The target is a desulfoferrodoxin ferrous iron-binding domain-containing protein from Nitrospirota.

Target sequence: MNRLSSRESPSALEQKHVPAIKAPDTVQAGAWFDVRINVGFMQEHPSTPEHWITKIKLLIDGSEAAESEFKKGGITSSNTVLSIKLASNARLEAIEHCNLHGTWISDPVDIKVT

Starting nanobody, numbered sequentially along the chain: QVQLVESGGGSVQAGGSLRLSCAASGYFDNIIAIAWFRQAPGKGDERVAVIYTWVGVTNYADSVKGRFTISQDNAKNTVYLQMNSLKPEDTALYYCASRVLYPQRPDYLNWGQGTQVTVSS

A model of the two together, with the target as the first chain:
């Protein structure tokens, strides 16, 4: 599984593929909130019938929680919003699959639950 | 509807340091990158540094690597450019610009007016 190797001067492949997560740092237990996930955050990833991001998965504490599947290249973007709620502190990760360049995982994002 | 305001420019002798600030107002969570550009007399625009705000990843022009540092303070919605070991060739108008996620576009949409940096020998 591929991941960001350098936070300074990442490769072009890393810039196109490493998922980015935006979520609140702190949430209330049981309250719904949005998790935003984008692939191509640093450098736009193509979307063509032959080459696109086919899915994005959200992991909560290493377990798959939700998935967005992009069935049509050239039509869908690699951007999704997933609404979740948490009972306790959690670590979020996003996995994406590119049909040409394999599977990529984000750096973790820690959520504090109060 | 992001607005950017630069500050921290001025005159300094070669070898000196300055810190520029780019204060963002409006919907900061929509910003995906903030970059510093410079325009020197008789030269085109150069992007000297960028920070990708959701991930904290940075990139630098070769001309400033090791001397300039871009950073962010999310509590203040501000991005900084720390400029060390300044040289006369760093003299330029410095301005920041942002890219936003919605609508997703490859270009910088919001630009500040700039702050002058003058480095004398």
């Amino acid at each position: 599984m591929n991941r960001l190797s350098s936070r300074e001067s990442p490769s072009a492949l890393e810039q196109k593929h490493v998922p980015a997560i935006k979520a609140p740092d702190t949430v209330q237990a049981g309250a719904w909130f949005d998790v935003r996930i984008n692939v191509g955050f640093m450098q736009e990833h193509p979307s063509t019938p032959e080459h696109w991001i086919t899915k994005i998965k959200l992991l909560i504490d290493g377990s798959e929680a939700a998935e967005s599947e992009f069935k049509k290249g050239g039509i869908t973007s690699s951007n999704t919003v997933l609404s979740i709620k948490l009972a306790s502190n959690a670590r979020l990760e996003a996995i994406e699959h590119c049909n040409l360049h394999g599977t990529w995982i984000s750096d973790p994002v820690d959520i504090k639950v109060t | 509807q992001v607005q950017l305001v630069e500050s921290g420019g001025g005159s300094v002798q070669a070898g000196g340091s300055l810190r520029l600030s780019c204060a963002a107002s409006g919907y900061f969570d929509n910003i995906i990158a903030i970059a510093w550009f410079r325009q020197a007399p008789g030269k085109g625009d150069e992007r000297v540094a960028v920070i990708y705000t959701w991930v904290g990843v940075t990139n630098y022009a070769d001309s400033v690597k090791g001397r300039f540092t871009i950073s962010q303070d999310n509590a203040k919605n501000t991005v900084y450019l720390q400029m060390n070991s300044l040289k006369p060739e760093d003299t330029a108008l410095y301005y920041c610009a942002s890219r936003v996620l919605y609508p997703q576009r490859p270009d910088y949409l919001n630009w500040g007016q700039g702050t002058q940096v003058t480095v004398s020998s």

All structures and binding outcomes here are computational predictions, not assay results.

With methionine in place of Leu101, in the binder's CDR3 loop, the predicted binding outlook is positive. Leucine rests against the target's Asn38, whereas methionine lies along Arg36, Asn79 and Thr80 and makes a backbone hydrogen bond to Asn79. The longer, more flexible side chain may settle better onto these strands. Elsewhere, binder Trp54 trades target Phe41 for Asn38, and binder Arg99 gains a hydrogen bond to the Phe41 backbone. This variant becomes the parent, the design that further substitutions build on.

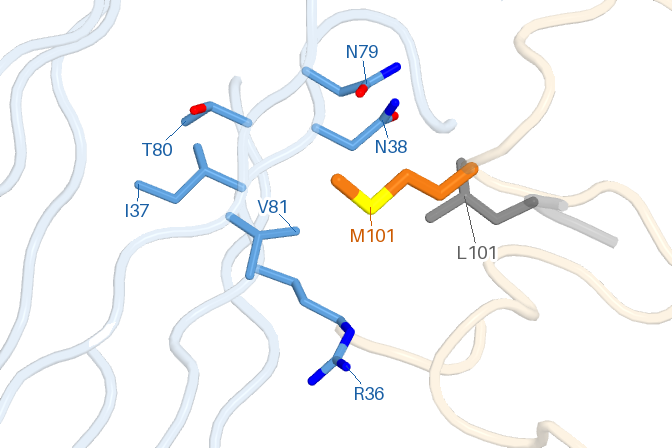
Methionine (orange) in place of Leu101 (gray), with target residues including Arg36, Asn38, Asn79 and Thr80 in blue. Here and below, any dashes link polar atoms that lie close in one sampled model; the text goes by what most predictions agree on, which may be fewer bonds.

Tyrosine in place of Ile32 in CDR1, together with aspartate in place of Pro106 in CDR3, is predicted to strongly disfavor complex formation. In the parent, Ile32 sits against target Phe41 and Pro106 against target Glu44, but the variant cannot be placed reliably on the target. Tyrosine might crowd Phe41, or aspartate might repel Glu44; the pair does not separate these possibilities.

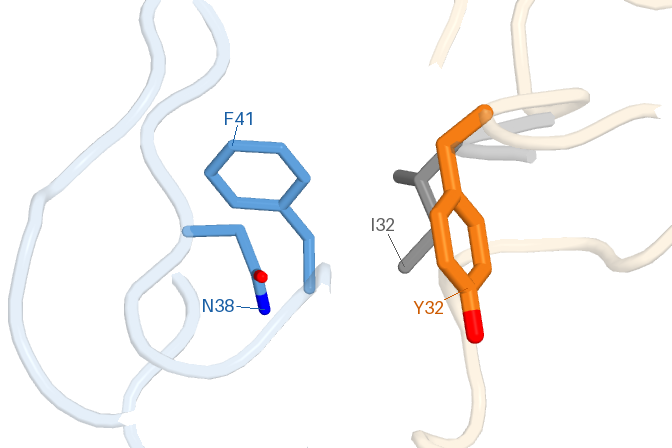
Tyrosine in place of Ile32, with target Asn38 and Phe41.

When aspartate goes in place of Asn30 in the parent's CDR1, predicted binding is essentially unchanged. The asparagine has no lasting contact with the target, while aspartate forms a salt bridge with target Arg36. An exposed charge pair may barely repay the cost of shedding water, and the parent keeps Asn30.

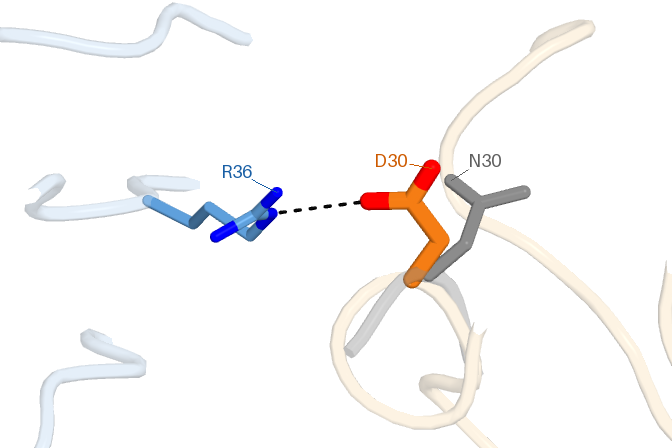
Aspartate in place of Asn30, with target Arg36.

Taken together, tryptophan in place of Tyr52 in CDR2 and tyrosine in place of Met101 appear to weaken modelled binding severely. Trp52 still meets target Phe41 and Met42. Tyr101 hydrogen-bonds to target Asn79 but gives up methionine's packing along Arg36, Asn79 and Thr80. The nanobody shifts, and its Arg99 loses the bond to the target backbone. Either larger ring could be responsible, and neither is kept.

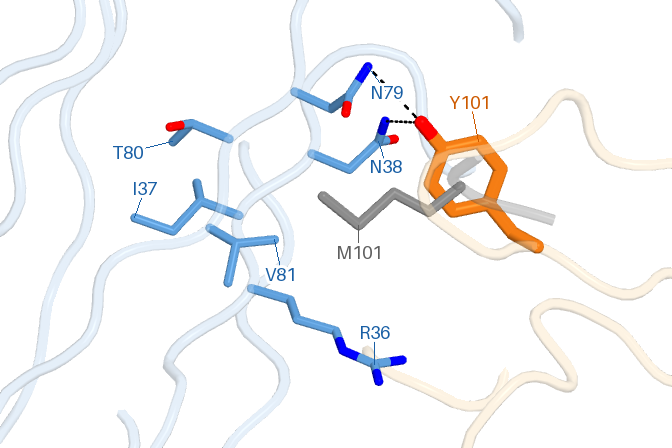
Tyrosine in place of Met101, with target Arg36, Asn79, Thr80 and their neighbors.

Consider methionine in place of Asp29 in CDR1, which tends to leave predicted binding alone. Aspartate lies against target Arg36, and methionine reaches both Arg36 and Lys22. Packing against the hydrocarbon stems of these basic residues may simply make up for losing a complementary charge. Asp29 stays.

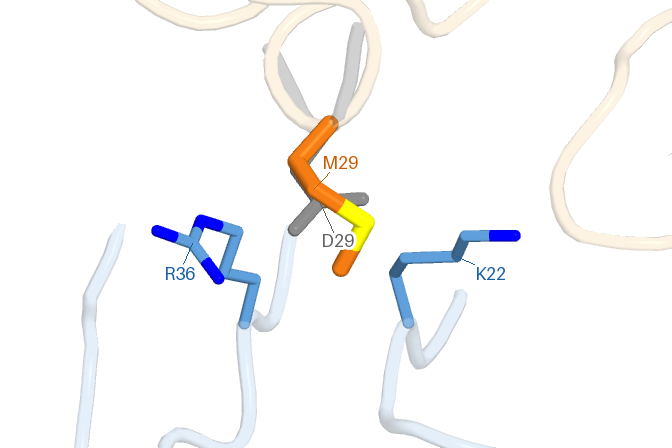
Methionine in place of Asp29, with target Lys22 and Arg36.

With proline in place of Val55 in CDR2, the variant's predicted grip is looser than before. The backbone hydrogen bond to target Arg7 and the contact with Phe41 survive, but the side chain exchanges target Ala20 for Asp107. As the binder moves, its Trp54 comes away from target Ile21, Lys22 and Arg36. Proline's restricted backbone may bend the loop enough to unseat that neighbor, so valine remains.

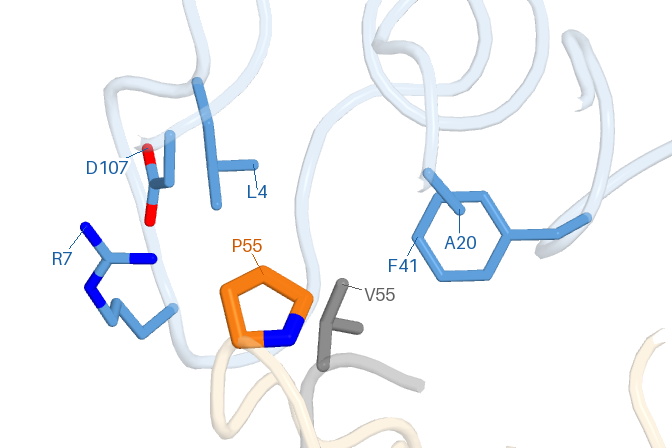
Proline in place of Val55, with target Leu4, Arg7, Ala20, Phe41 and Asp107.

For lysine in place of Tyr52, the computed binding outlook is strongly negative. Tyrosine lies against target Phe41 and Met42, and with lysine no dependable bound arrangement emerges. This lone substitution suggests that a flexible, charged chain is a poor stand-in for an aromatic ring on that hydrophobic patch. Tyr52 is retained.

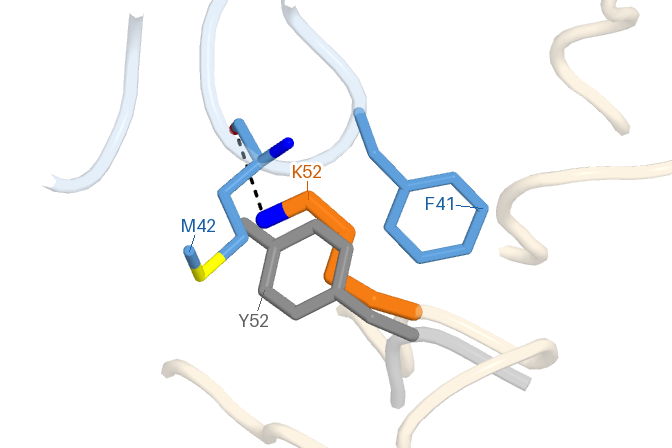
Lysine in place of Tyr52, with target Phe41 and Met42.

Isoleucine in place of Val57 in CDR2, paired with glycine in place of Arg105 in CDR3, is expected to favor complex formation. Valine touches target Arg7, and isoleucine, one carbon larger, also reaches Phe41. Arg105 only grazes target Glu44, and glycine makes no consistent contact. Fuller coverage of Phe41 is a plausible explanation, though glycine could also relax CDR3. Both substitutions pass into the new parent.

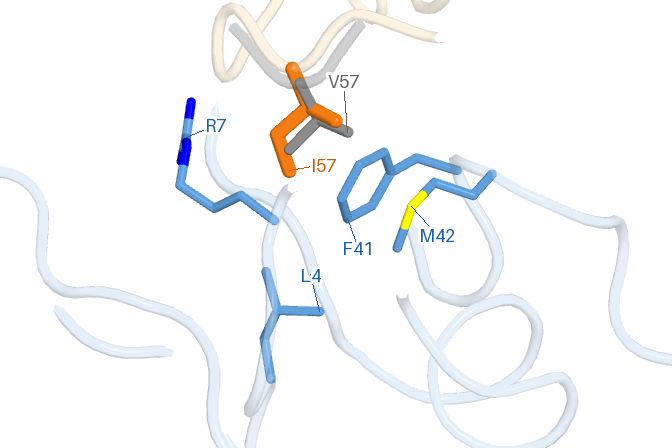
Isoleucine in place of Val57, with target Leu4, Arg7, Phe41 and Met42.

When this parent receives tryptophan in place of both Ile32 and Tyr52, predicted binding is greatly weakened. Trp32 adds target Ala20 and Lys22 to the existing Phe41 contact, and Trp52 adds a hydrogen bond to the Phe41 backbone. However, the binder repositions, and its Trp54 loses target Arg36, Ile37 and Asn38. The extra bulk seems to buy local contacts at the expense of the overall fit, and the pair is dropped.

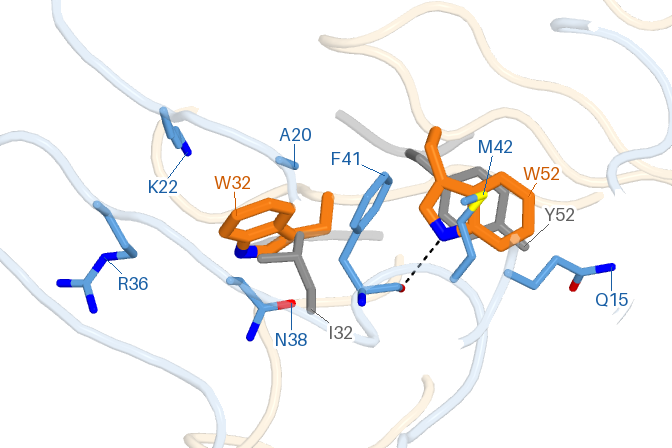
Tryptophan in place of Ile32 and Tyr52, with target residues including Ala20, Lys22, Phe41 and Met42.

Taken as a pair, threonine in place of Tyr27 and glutamine in place of Asp29, both in CDR1, appear neutral for computed binding. Position 27 has no stable target contact with either side chain. Glutamine rests against target Lys22 and Arg36, which aspartate only brushes in this parent. Again, more packing may offset the lost charge, and the parent stands.

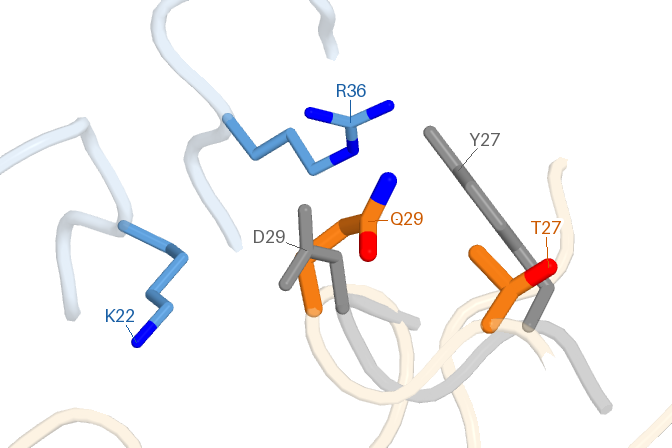
Threonine in place of Tyr27 and glutamine in place of Asp29, with target Lys22 and Arg36.

Consider isoleucine in place of Val55, which tends to worsen predicted binding. Both residues make the backbone hydrogen bond to target Arg7 and lean on Phe41, so the contacts do not explain the loss. There may be little room for an extra carbon here. The parent keeps valine.

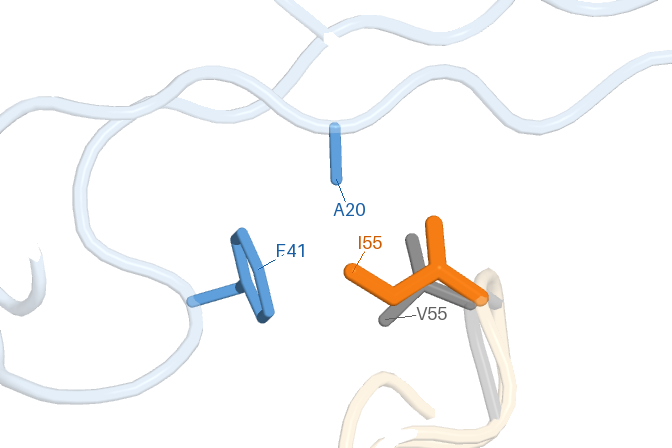
Isoleucine in place of Val55, with target Ala20 and Phe41.

With isoleucine in place of Val55 and arginine in place of Tyr102 in CDR3, the modelled grip is far looser than the parent's. Ile55 keeps the bond to target Arg7 but moves from Phe41 to Asp107. Tyr102 skims target Asn79 and Val81, while arginine skims Arg36, a like charge. The binder shifts, pulling its Trp54 off target Lys22, Arg36 and Ile37. Since Ile55 alone costs less, arginine probably adds to the damage, perhaps through repulsion. Neither is adopted.

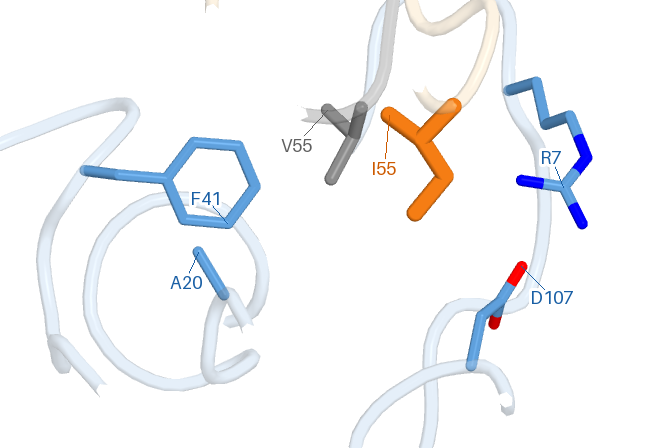
Isoleucine in place of Val55, with target Arg7, Ala20, Phe41 and Asp107.

For glycine in place of Pro106, the predicted binding outlook is neutral. Proline has no persistent contact in this parent, and glycine only just reaches target Glu44, while binder Met101 loses its backbone hydrogen bond to target Asn79. The proline ring seems to matter little at this edge of the interface, but with nothing gained, it stays.

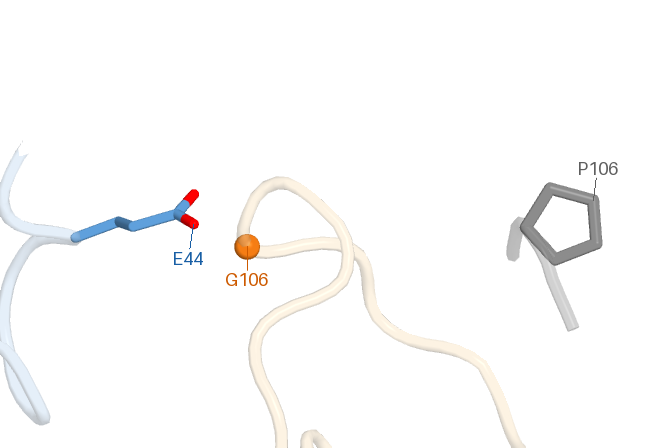
Glycine in place of Pro106 near target Glu44, with the parent overlaid on the variant's pose.

Serine in place of Gln104, in CDR3, is predicted to leave complex formation unaffected. Glutamine does not engage the target consistently here, and serine makes only glancing contact with target Glu44, Ser77 and Asn79. Such light touches probably bury too little surface to matter. Gln104 remains.

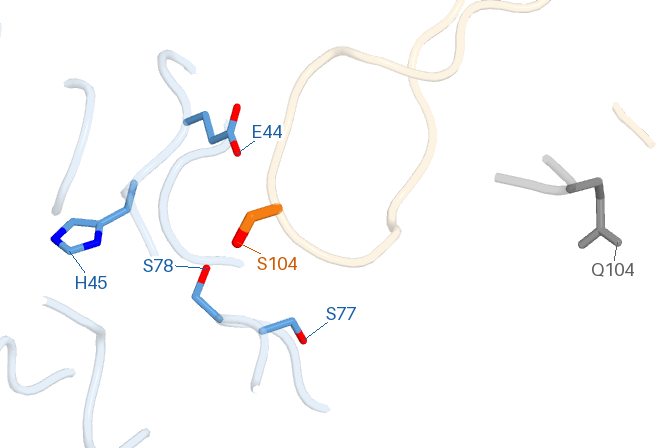
Serine in place of Gln104 near target Glu44, His45, Ser77 and Ser78, with the parent overlaid on the variant's pose.

When tyrosine is introduced in place of Trp54 in CDR2, computed binding is sharply weakened. Tryptophan spans neighboring target strands, covering Ala20, Ile21 and Lys22 on one and Arg36, Ile37 and Asn38 on the other. Tyrosine holds only Lys22. The binder moves, with its Ile57 leaving target Phe41 and its Met101 leaving target Asn79. The smaller ring apparently cannot cover the surface that the broad indole does, and Trp54 is kept.

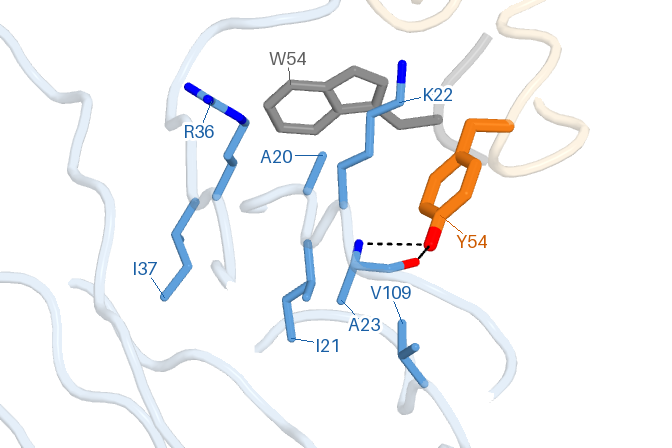
Tyrosine in place of Trp54, with target residues including Ala20, Ile21, Lys22, Arg36 and Ile37.

Taken together, phenylalanine in place of Met101 and tryptophan in place of Tyr102 appear to favor binding in the prediction. Phe101 preserves methionine's contacts with target Arg36 and Asn79, including the backbone hydrogen bond, and adds Asn38 and Val81. Trp102 has no regular contact, where tyrosine lightly touches target Asn79 and Val81. Binder Gln104 also gains hydrogen bonds to the backbone and side chain of target Ser78. CDR3 as a whole may be better seated, and this variant becomes the parent.

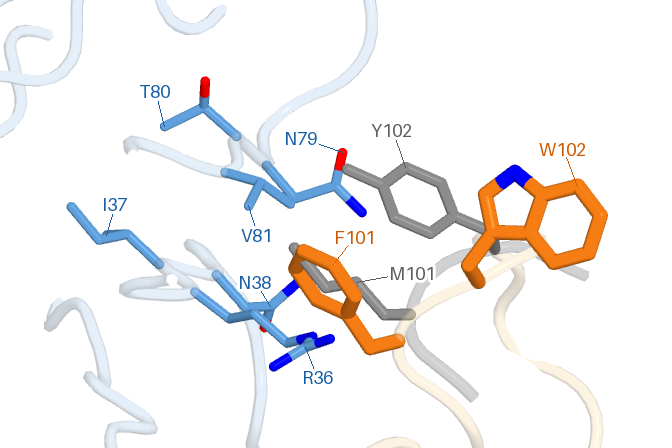
Phenylalanine in place of Met101 and tryptophan in place of Tyr102, with target residues including Arg36, Asn38, Asn79 and Val81.

Consider methionine back in place of Phe101, which tends to leave modelled binding alone. It still lies against target Arg36 and Asn79, but loses Asn38, Val81 and the backbone hydrogen bond. Phenylalanine's extra contacts therefore cannot by themselves account for the preceding gain. Trp102 may contribute by shaping the loop, though the contacts do not show how. Phe101 stays.

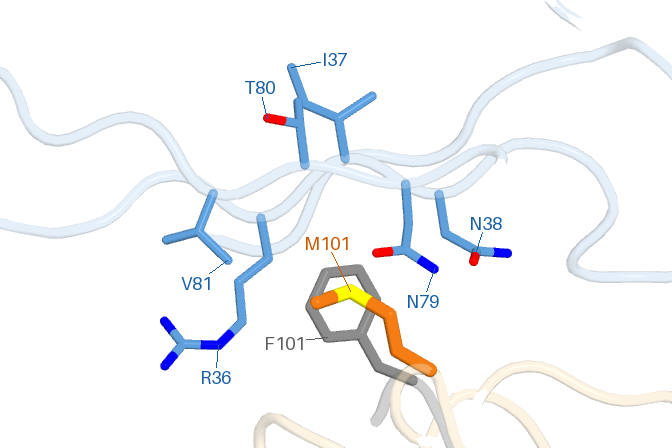
Methionine in place of Phe101, with target residues including Arg36, Asn38, Asn79 and Val81.

With aspartate in place of Asn30 in the current parent, the predicted grip is no tighter or looser than before. A position without lasting contact again acquires a salt bridge to target Arg36, and binder Gln104 now also rests against target Asn79. As earlier, the charge pair may only break even against water, and the substitution is left out.

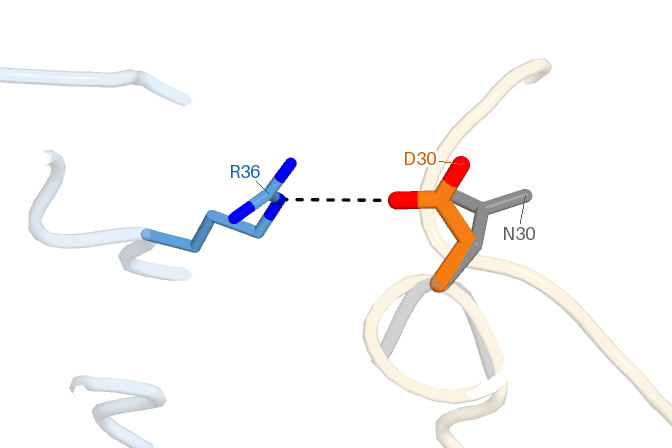
Aspartate in place of Asn30, with target Arg36.

The best design overall carries isoleucine in place of Val57, phenylalanine in place of Leu101, tryptophan in place of Tyr102 and glycine in place of Arg105. It is predicted to bind far better than the starting nanobody, and its interface is modelled with confidence.

Final sequence: QVQLVESGGGSVQAGGSLRLSCAASGYFDNIIAIAWFRQAPGKGDERVAVIYTWVGITNYADSVKGRFTISQDNAKNTVYLQMNSLKPEDTALYYCASRVFWPQGPDYLNWGQGTQVTVSS

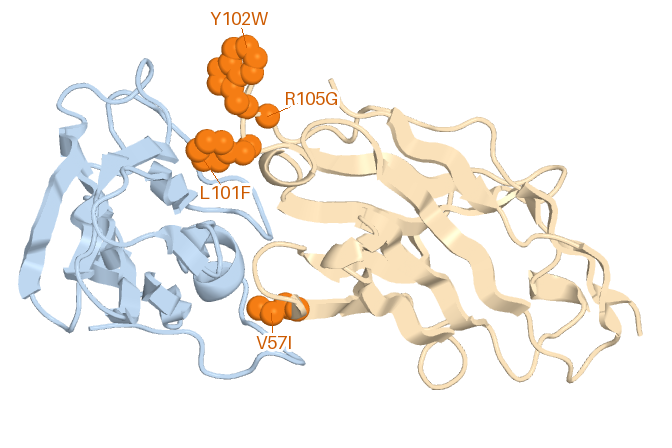
The final complex, with the target in pale blue, the binder in pale orange and the side chains that differ from the start as orange spheres.

On this target, the predictions favor a closely fitted hydrophobic cover for the loop bearing Phe41 and Met42. Binder Ile32, Tyr52, Val55 and Ile57 supply it, with Val55 also bonding through its backbone to target Arg7, and binder Arg99 bonding to the Phe41 backbone. Beside that patch, they favor tryptophan at binder position 54, lying across the target strands at Ala20 to Lys22 and Arg36 to Asn38. Every variant that shifts the binder loses some of these contacts and fares worse.

In CDR3, the predictions favor methionine or phenylalanine at 101, against target Arg36 and Asn79. Trp102 and Gly105 arrive in successful pairs, though neither has a steady partner on the target. Gln104 ends up hydrogen-bonding to target Ser78 and Asn79, but its own contribution in that setting is untested.

The things to avoid are lysine at binder position 52, proline or isoleucine at 55, tyrosine at 54 and probably arginine at 102. Larger rings at 32 or 52 and tyrosine at 101 are also suspect, although they fail only in combinations. Extra packing or a salt bridge from binder positions 29 and 30 brings no predicted gain, so the priority is to keep Trp54 seated while fitting snugly around the target's Phe41.